Minibinder mutations against an Acetobacterium FeS cluster biogenesis domain-containing protein

The binder covers a stretch of beta strands and neighboring loops on the target, an FeS cluster biogenesis domain-containing protein from Acetobacterium. This surface mixes hydrophobic side chains with glutamates and lysines. The binder has 66 residues and meets it with four strands and a helix. Nothing here has been made or tested, and all structures and binding outcomes are computed.

Target sequence: MDQSYGIKIDQTVLDYMKGKGKDVLTLDIILTGGGCCPTMEISEIEFRKPEKPDLYDVYEQNDTTLYISKEAKVITPTLHFILKNNFIGSTVEAEGLSVKKQYSEW

Starting binder: GLVVFSEPNTTYVFLRTRDGYEFIAKAITDGDRTRYFYRYSGEKRLREVSMEELQRLVFRRAREAQ

Modelled complex:
Amino acid sequence: MDQSYGIKIDQTVLDYMKGKGKDVLTLDIILTGGGCCPTMEISEIEFRKPEKPDLYDVYEQNDTTLYISKEAKVITPTLHFILKNNFIGSTVEAEGLSVKKQYSEW
Amino acid sequence: GLVVFSEPNTTYVFLRTRDGYEFIAKAITDGDRTRYFYRYSGEKRLREVSMEELQRLVFRRAREAQ
């Protein structure tokens, strides 16, 4: 893949990771499904090196190693990592990805 | 473990299991109001609950899955 997007990591994400002693960010694309619900692609973020690093593009930025799944479809100029606060707590999410949803009844 | 995924007005919560990912909850925001929904184990439909009850249900589910 040629270079077609930048990576931005919000300072709040960097501070969050530093507070947990983590310097690795892995972005996966996963397919959810089964049971009562239609299939949906979502992104999953983990703060550890993946077991199969060759399935990822690797970047170094802001003292952080990022493993970005080769299956990720970045559709914005910048893949942007953001700390979001929700009813579960604080979670890191990526913006700028194309993800597919096969049904609208989610 | 829990996996959270957000769209502009919807937050989805999945439970990571040995066999995959199970959809268990969502929050839908419309303007300044947010509605919370939980899917009880063994049920296909979601039931609307308060935010506080959703937190309790989701975290209980996550602990039981460990």

Each trial mutates the best design so far and is compared with it. Mutations are always in the binder, and the residues it contacts are the target's.

Trial 1. Y21R and F23M change the third strand, where Tyr21 rests on Ile30, Thr32 and Glu44, also hydrogen-bonding to Glu44, and Phe23 lies against Trp106. Predicted binding drops sharply. Neither new residue keeps a steady contact, the binder shifts, and its Arg16 loses a salt bridge to Glu44. Flexible chains probably replace these rings poorly, though their separate effects are unknown.

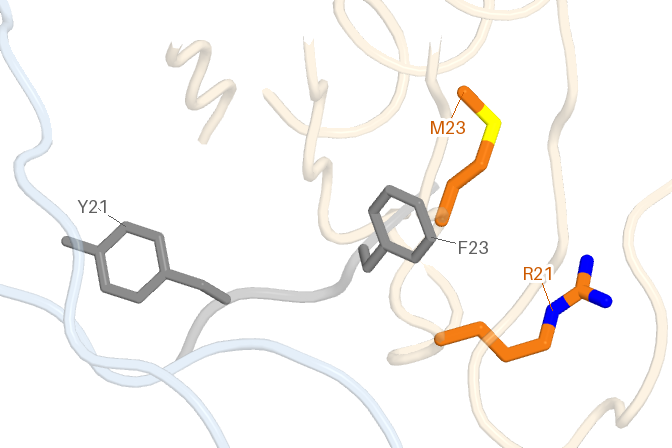
Y21R and F23M, with the old binder laid onto the new pose, old side chains gray, new ones orange, and no target residue (blue in close-ups) near enough to draw. Dashes in these pictures mark polar contacts in a single prediction; the text follows the consensus of the predictions, so the two can differ.

Trial 2. F5H replaces a first-strand ring touching Met40, Ile42 and Val99, while L46F changes a loop residue with no steady contact. The variant is predicted to associate more readily, and both mutations are carried forward. His5 keeps Ile42 and Val99, Phe46 makes no steady contact, and binder Val3 gains Ile30. A smaller, more polar ring may suit this spot, but neither mutation can be credited alone.

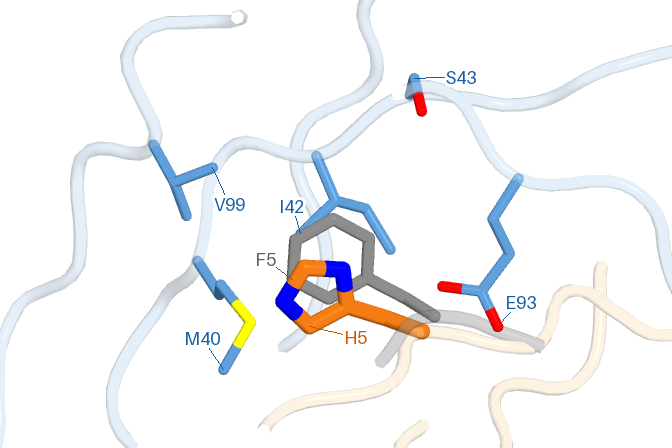
F5H with target Met40, Ile42, Ser43, Glu93 and Val99.

Trial 3. V4H and V13W replace a first-strand valine touching Ile88 and Thr91 and a second-strand valine touching Phe87. The modelled hold on the target is far looser. No reliable bound arrangement emerges. One or both rings may be too bulky for the space beside the target's Phe87 and Ile88.

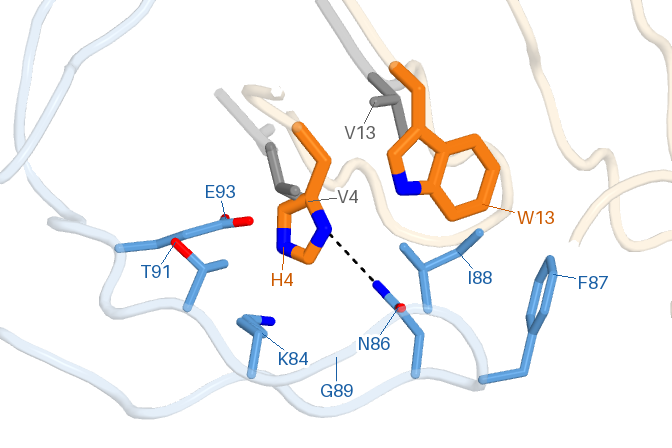
V4H and V13W with target residues including Phe87, Ile88 and Thr91.

Trial 4. E22Y changes a third-strand glutamate that has no steady partner. The target is expected to be bound about as well as before, and Glu22 stays. The tyrosine reaches Gly34, but a glycine offers little surface to bury, which may explain the lack of gain.

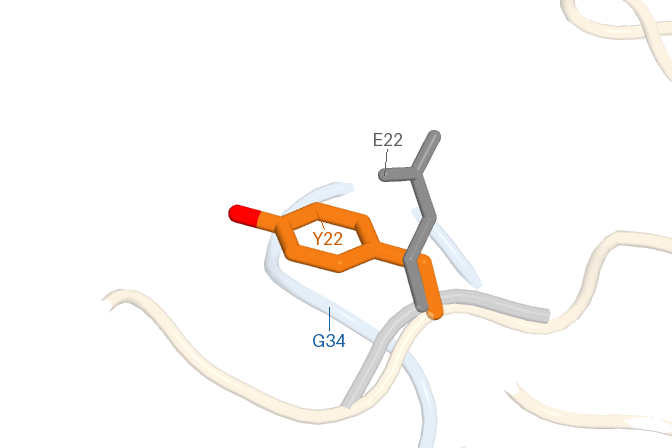
E22Y with target Gly34.

Trial 5. F14T removes a second-strand ring lying against Thr32, Ile42 and Trp106, and Q55F replaces a helix glutamine that touches Phe87 and hydrogen-bonds to its backbone. Computed binding falls steeply. The binder's placement becomes uncertain. Threonine cannot fill the ring's space and phenylalanine cannot make the glutamine's hydrogen bond, so either could be responsible.

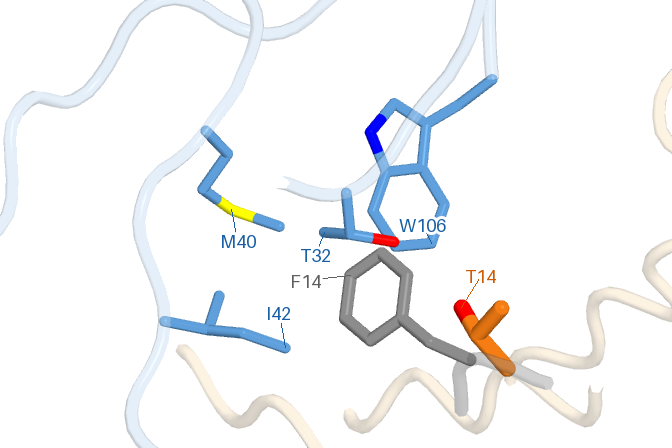
F14T with target Thr32, Met40, Ile42 and Trp106.

Trial 6. L54A shortens a helix residue that touches Phe87. Association is predicted to be more favorable, and Ala54 joins His5 and Phe46 in the best design so far. Alanine still touches Phe87, so the contacts alone do not explain the gain. A smaller side chain may let the ring settle more comfortably against the helix.

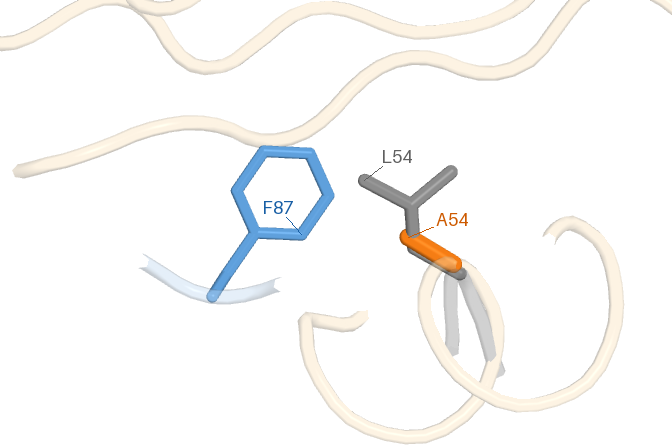
L54A with target Phe87.

Trial 7. F23D puts an acid in place of the third-strand ring against Trp106. The predicted hold is neither firmer nor looser, and Phe23 is kept. Asp23 and binder Phe46 now touch Cys37, while binder Arg16 comes near the like charge of target Arg48. The ring at 23 seems dispensable, which points toward Y21R in trial 1 without proving it.

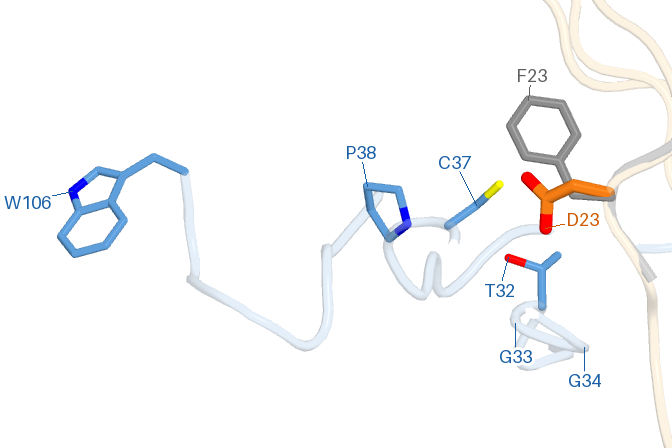
F23D with target residues including Cys37 and Trp106.

Trial 8. A27F enlarges a third-strand alanine against Phe87, and R39W replaces a fourth-strand arginine that grazes Cys37. The target is expected to be bound much less well. Phe27 touches Phe87 and Trp39 touches Cys36, but binder Thr11 and Val13 lose Phe87, and binder Val58 loses Ile88. The ring at 27 may push that loop away, although R39W could contribute.

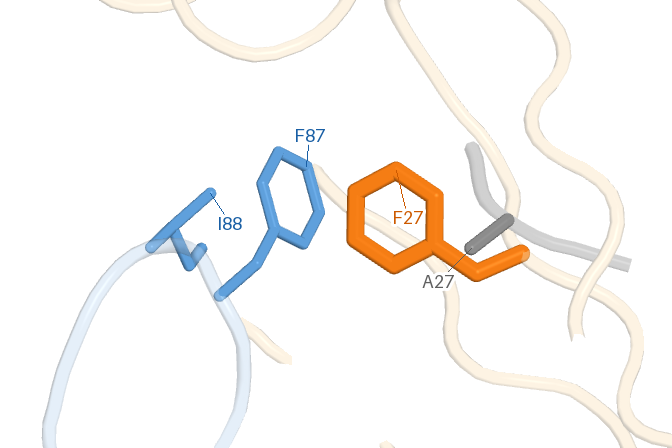
A27F with target Phe87 and Ile88.

Trial 9. Y36I replaces a fourth-strand tyrosine resting on Phe87. Predicted binding drops. Isoleucine still reaches Phe87, but binder Gln55 no longer packs against it. A branched aliphatic chain probably supports the target's ring less well than a flat aromatic face does.

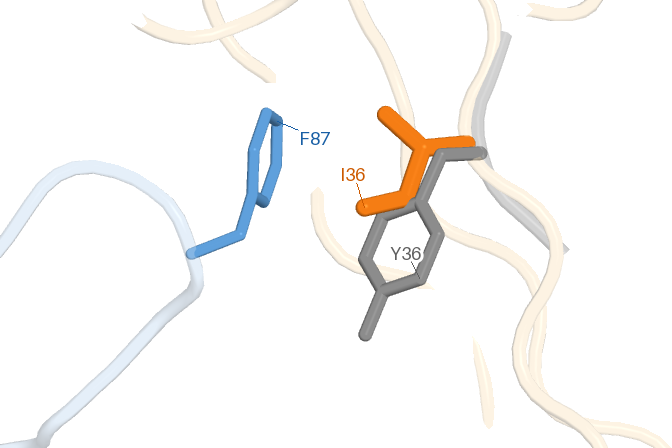
Y36I with target Phe87.

Trial 10. S6Y changes a first-strand serine that hydrogen-bonds to Glu93 through both backbone and side chain, and V58D changes a helix valine against Ile88. The variant is computed to associate far less readily. Tyr6 trades the Glu93 bonds for bonds to Asn86 and Thr91, while Asp58 sits against Ile88. The lost bonds and the charge on a hydrophobic surface are both plausible costs.

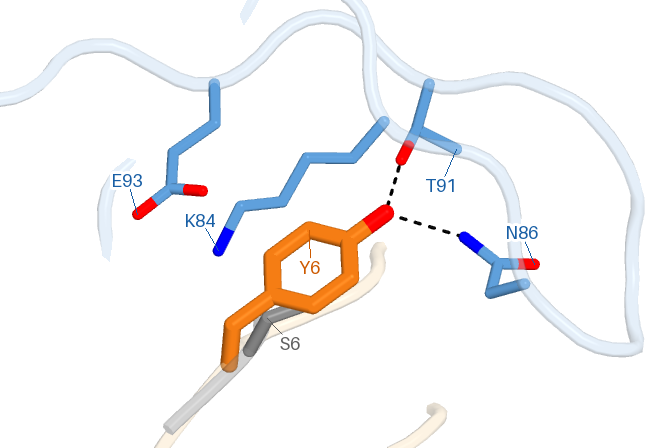
S6Y with target Lys84, Asn86, Thr91 and Glu93.

Trial 11. V58M lengthens the same helix valine beside Ile88. The modelled hold is looser. Methionine reaches both Phe87 and Ile88, but binder Val13 loses Ile88. The longer chain appears to disturb its neighbors' packing more than its extra contact is worth.

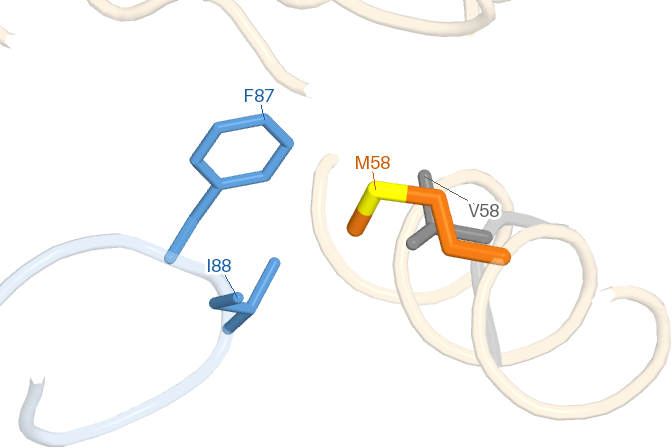
V58M with target Phe87 and Ile88.

Trial 12. Y36W enlarges the fourth-strand ring on Phe87. The target is predicted to be bound about equally well, so Tyr36 remains. Tryptophan keeps the Phe87 contact. Together with Y36I, this suggests that an aromatic face matters here and that extra size adds little.

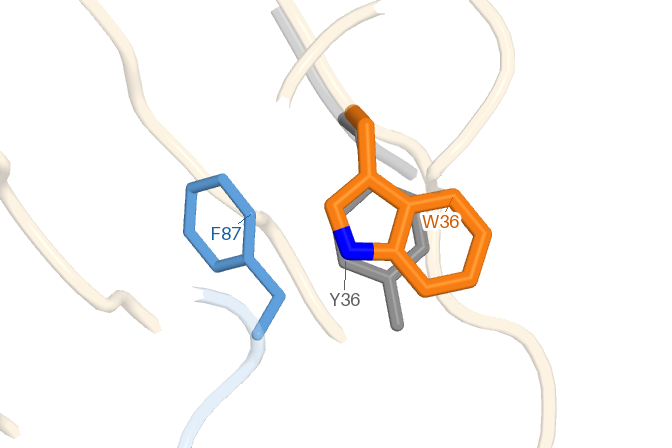
Y36W with target Phe87.

Trial 13. A25F and K26Y alter adjacent third-strand residues, both only brushing Phe87, with Lys26 also brushing Trp106. Computed binding drops greatly. Phe25 meets Phe87 and Tyr26 meets Trp106, but binder Thr11 and Ala27 lose Phe87, and binder Val13 loses Ile88. Crowding around that loop is a likely cause, though neither mutation is isolated.

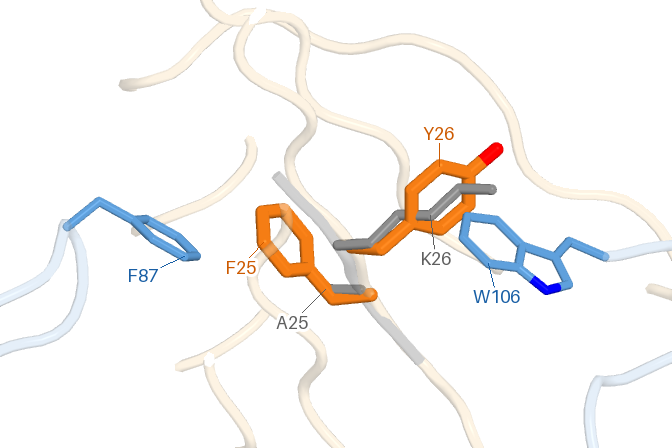
A25F and K26Y with target Phe87 and Trp106.

Trial 14. Y21L replaces the tyrosine that lies on Ile30, Thr32 and Glu44 and hydrogen-bonds to Glu44 and, backbone to backbone, Gly33. F46L restores the original loop residue in place of one with no steady contact. The variant is expected to associate less readily. Leu21 touches Ile30, Thr32 and Ile42 and keeps the Gly33 bond but loses Glu44, while Leu46 only skims Glu105. The missing hydroxyl may matter, but so may undoing part of trial 2.

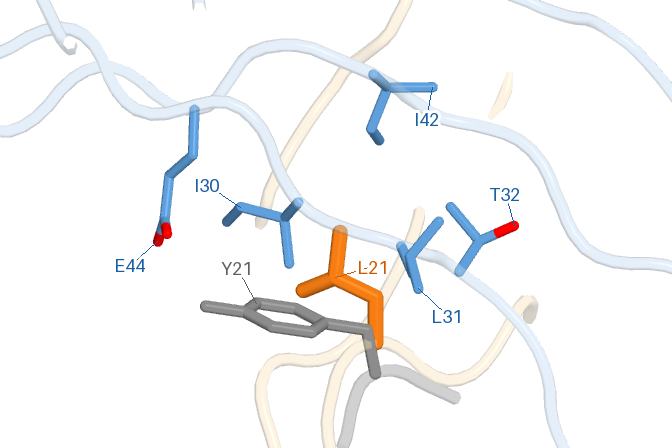
Y21L with target Ile30, Leu31, Thr32, Ile42 and Glu44.

Trial 15. A27N changes the third-strand alanine facing Phe87. The predicted hold weakens. Asparagine keeps the contact but sets a larger, polar group against the ring. As with A27F, the site appears to prefer something small.

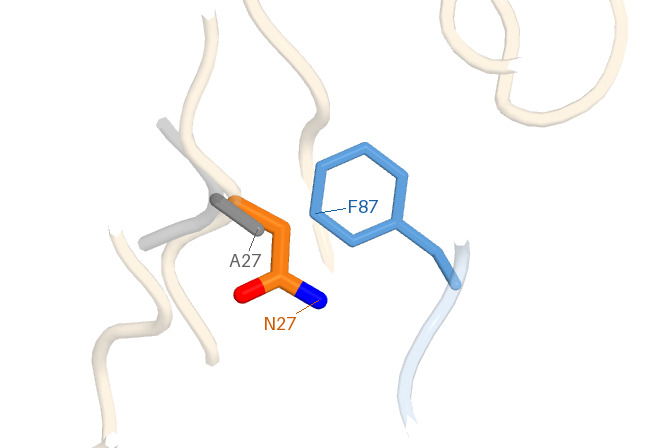
A27N with target Phe87.

Trial 16. S6D replaces the serine bonded to Glu93, and K26Y replaces the lysine at the fringe of Phe87 and Trp106. The target is modelled as less well bound. Asp6 keeps the backbone bond to Glu93 and adds a bond to Asn86, but places its negative charge near Glu93. Tyr26 has no steady partner. Repulsion is plausible, though K26Y, also present in trial 13, may share the cost.

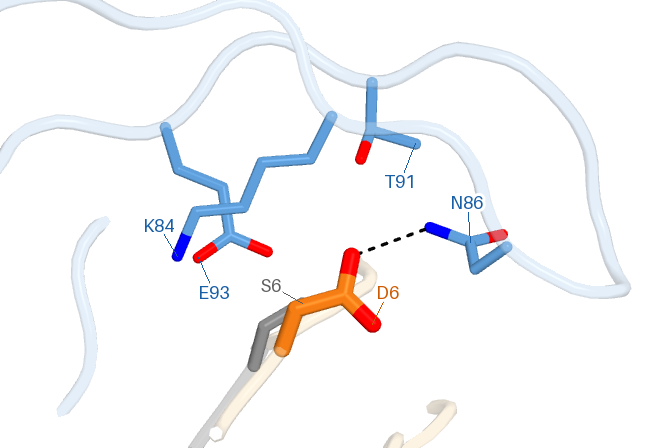
S6D with target Lys84, Asn86, Thr91 and Glu93.

Trial 17. V58F puts a ring in place of the helix valine on Ile88. Predicted binding falls sharply. Phe58 touches Phe87 and Ile88, while binder Gln55 loses its packing on Phe87. The loss exceeds that with methionine, consistent with a site that has little spare room.

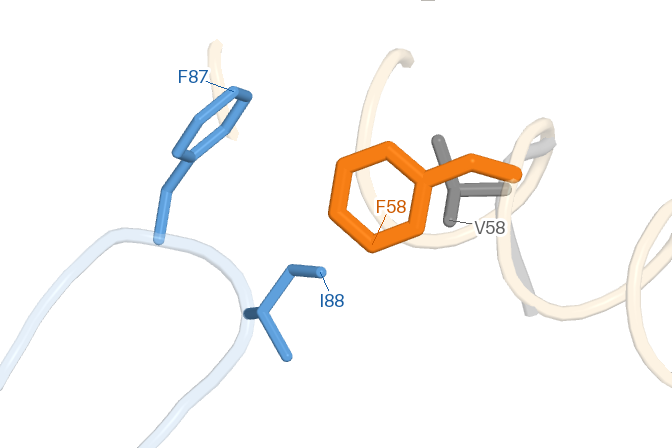
V58F with target Phe87 and Ile88.

The best design overall carries F5H, L46F and L54A. It is predicted to bind far better than the starting binder, with a confidently modelled interface.

Final binder: GLVVHSEPNTTYVFLRTRDGYEFIAKAITDGDRTRYFYRYSGEKRFREVSMEEAQRLVFRRAREAQ

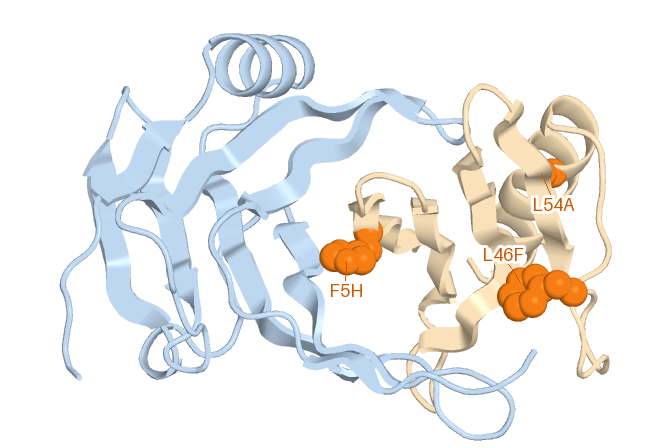
The final complex, with the target pale blue, the binder pale orange and the side chains that differ from the start as orange spheres.

The predictions favor a close, uncrowded fit around the target's Phe87 and Ile88. On the binder, this means alanine at 27 and 54, a compact valine at 58, and tyrosine or tryptophan at 36. Val13, Met51, Gln55 and Phe59 complete the lining, with Gln55 supplying a backbone-directed hydrogen bond. Extra bulk at 58 is disfavored, as is a polar group at 27. Paired mutations also caution against new rings at 4, 13, 25 and 27, and against a charge at 58.

On the target's strands, the favored design covers Ile30, Thr32, Met40, Ile42 and Val99 with the binder rings His5, Tyr12, Phe14 and Tyr21. It pairs binder Tyr21 and Arg16 with Glu44, binder Glu7 with Lys101, and a small, neutral binder Ser6 with Glu93, where an acid is probably best avoided. Support for these choices is less direct, coming from paired mutations or modelled contacts alone. Binder positions 22 and 23 tolerate the changes tried. Added contacts do not by themselves improve predicted binding, particularly when they displace the packing around the target's Phe87.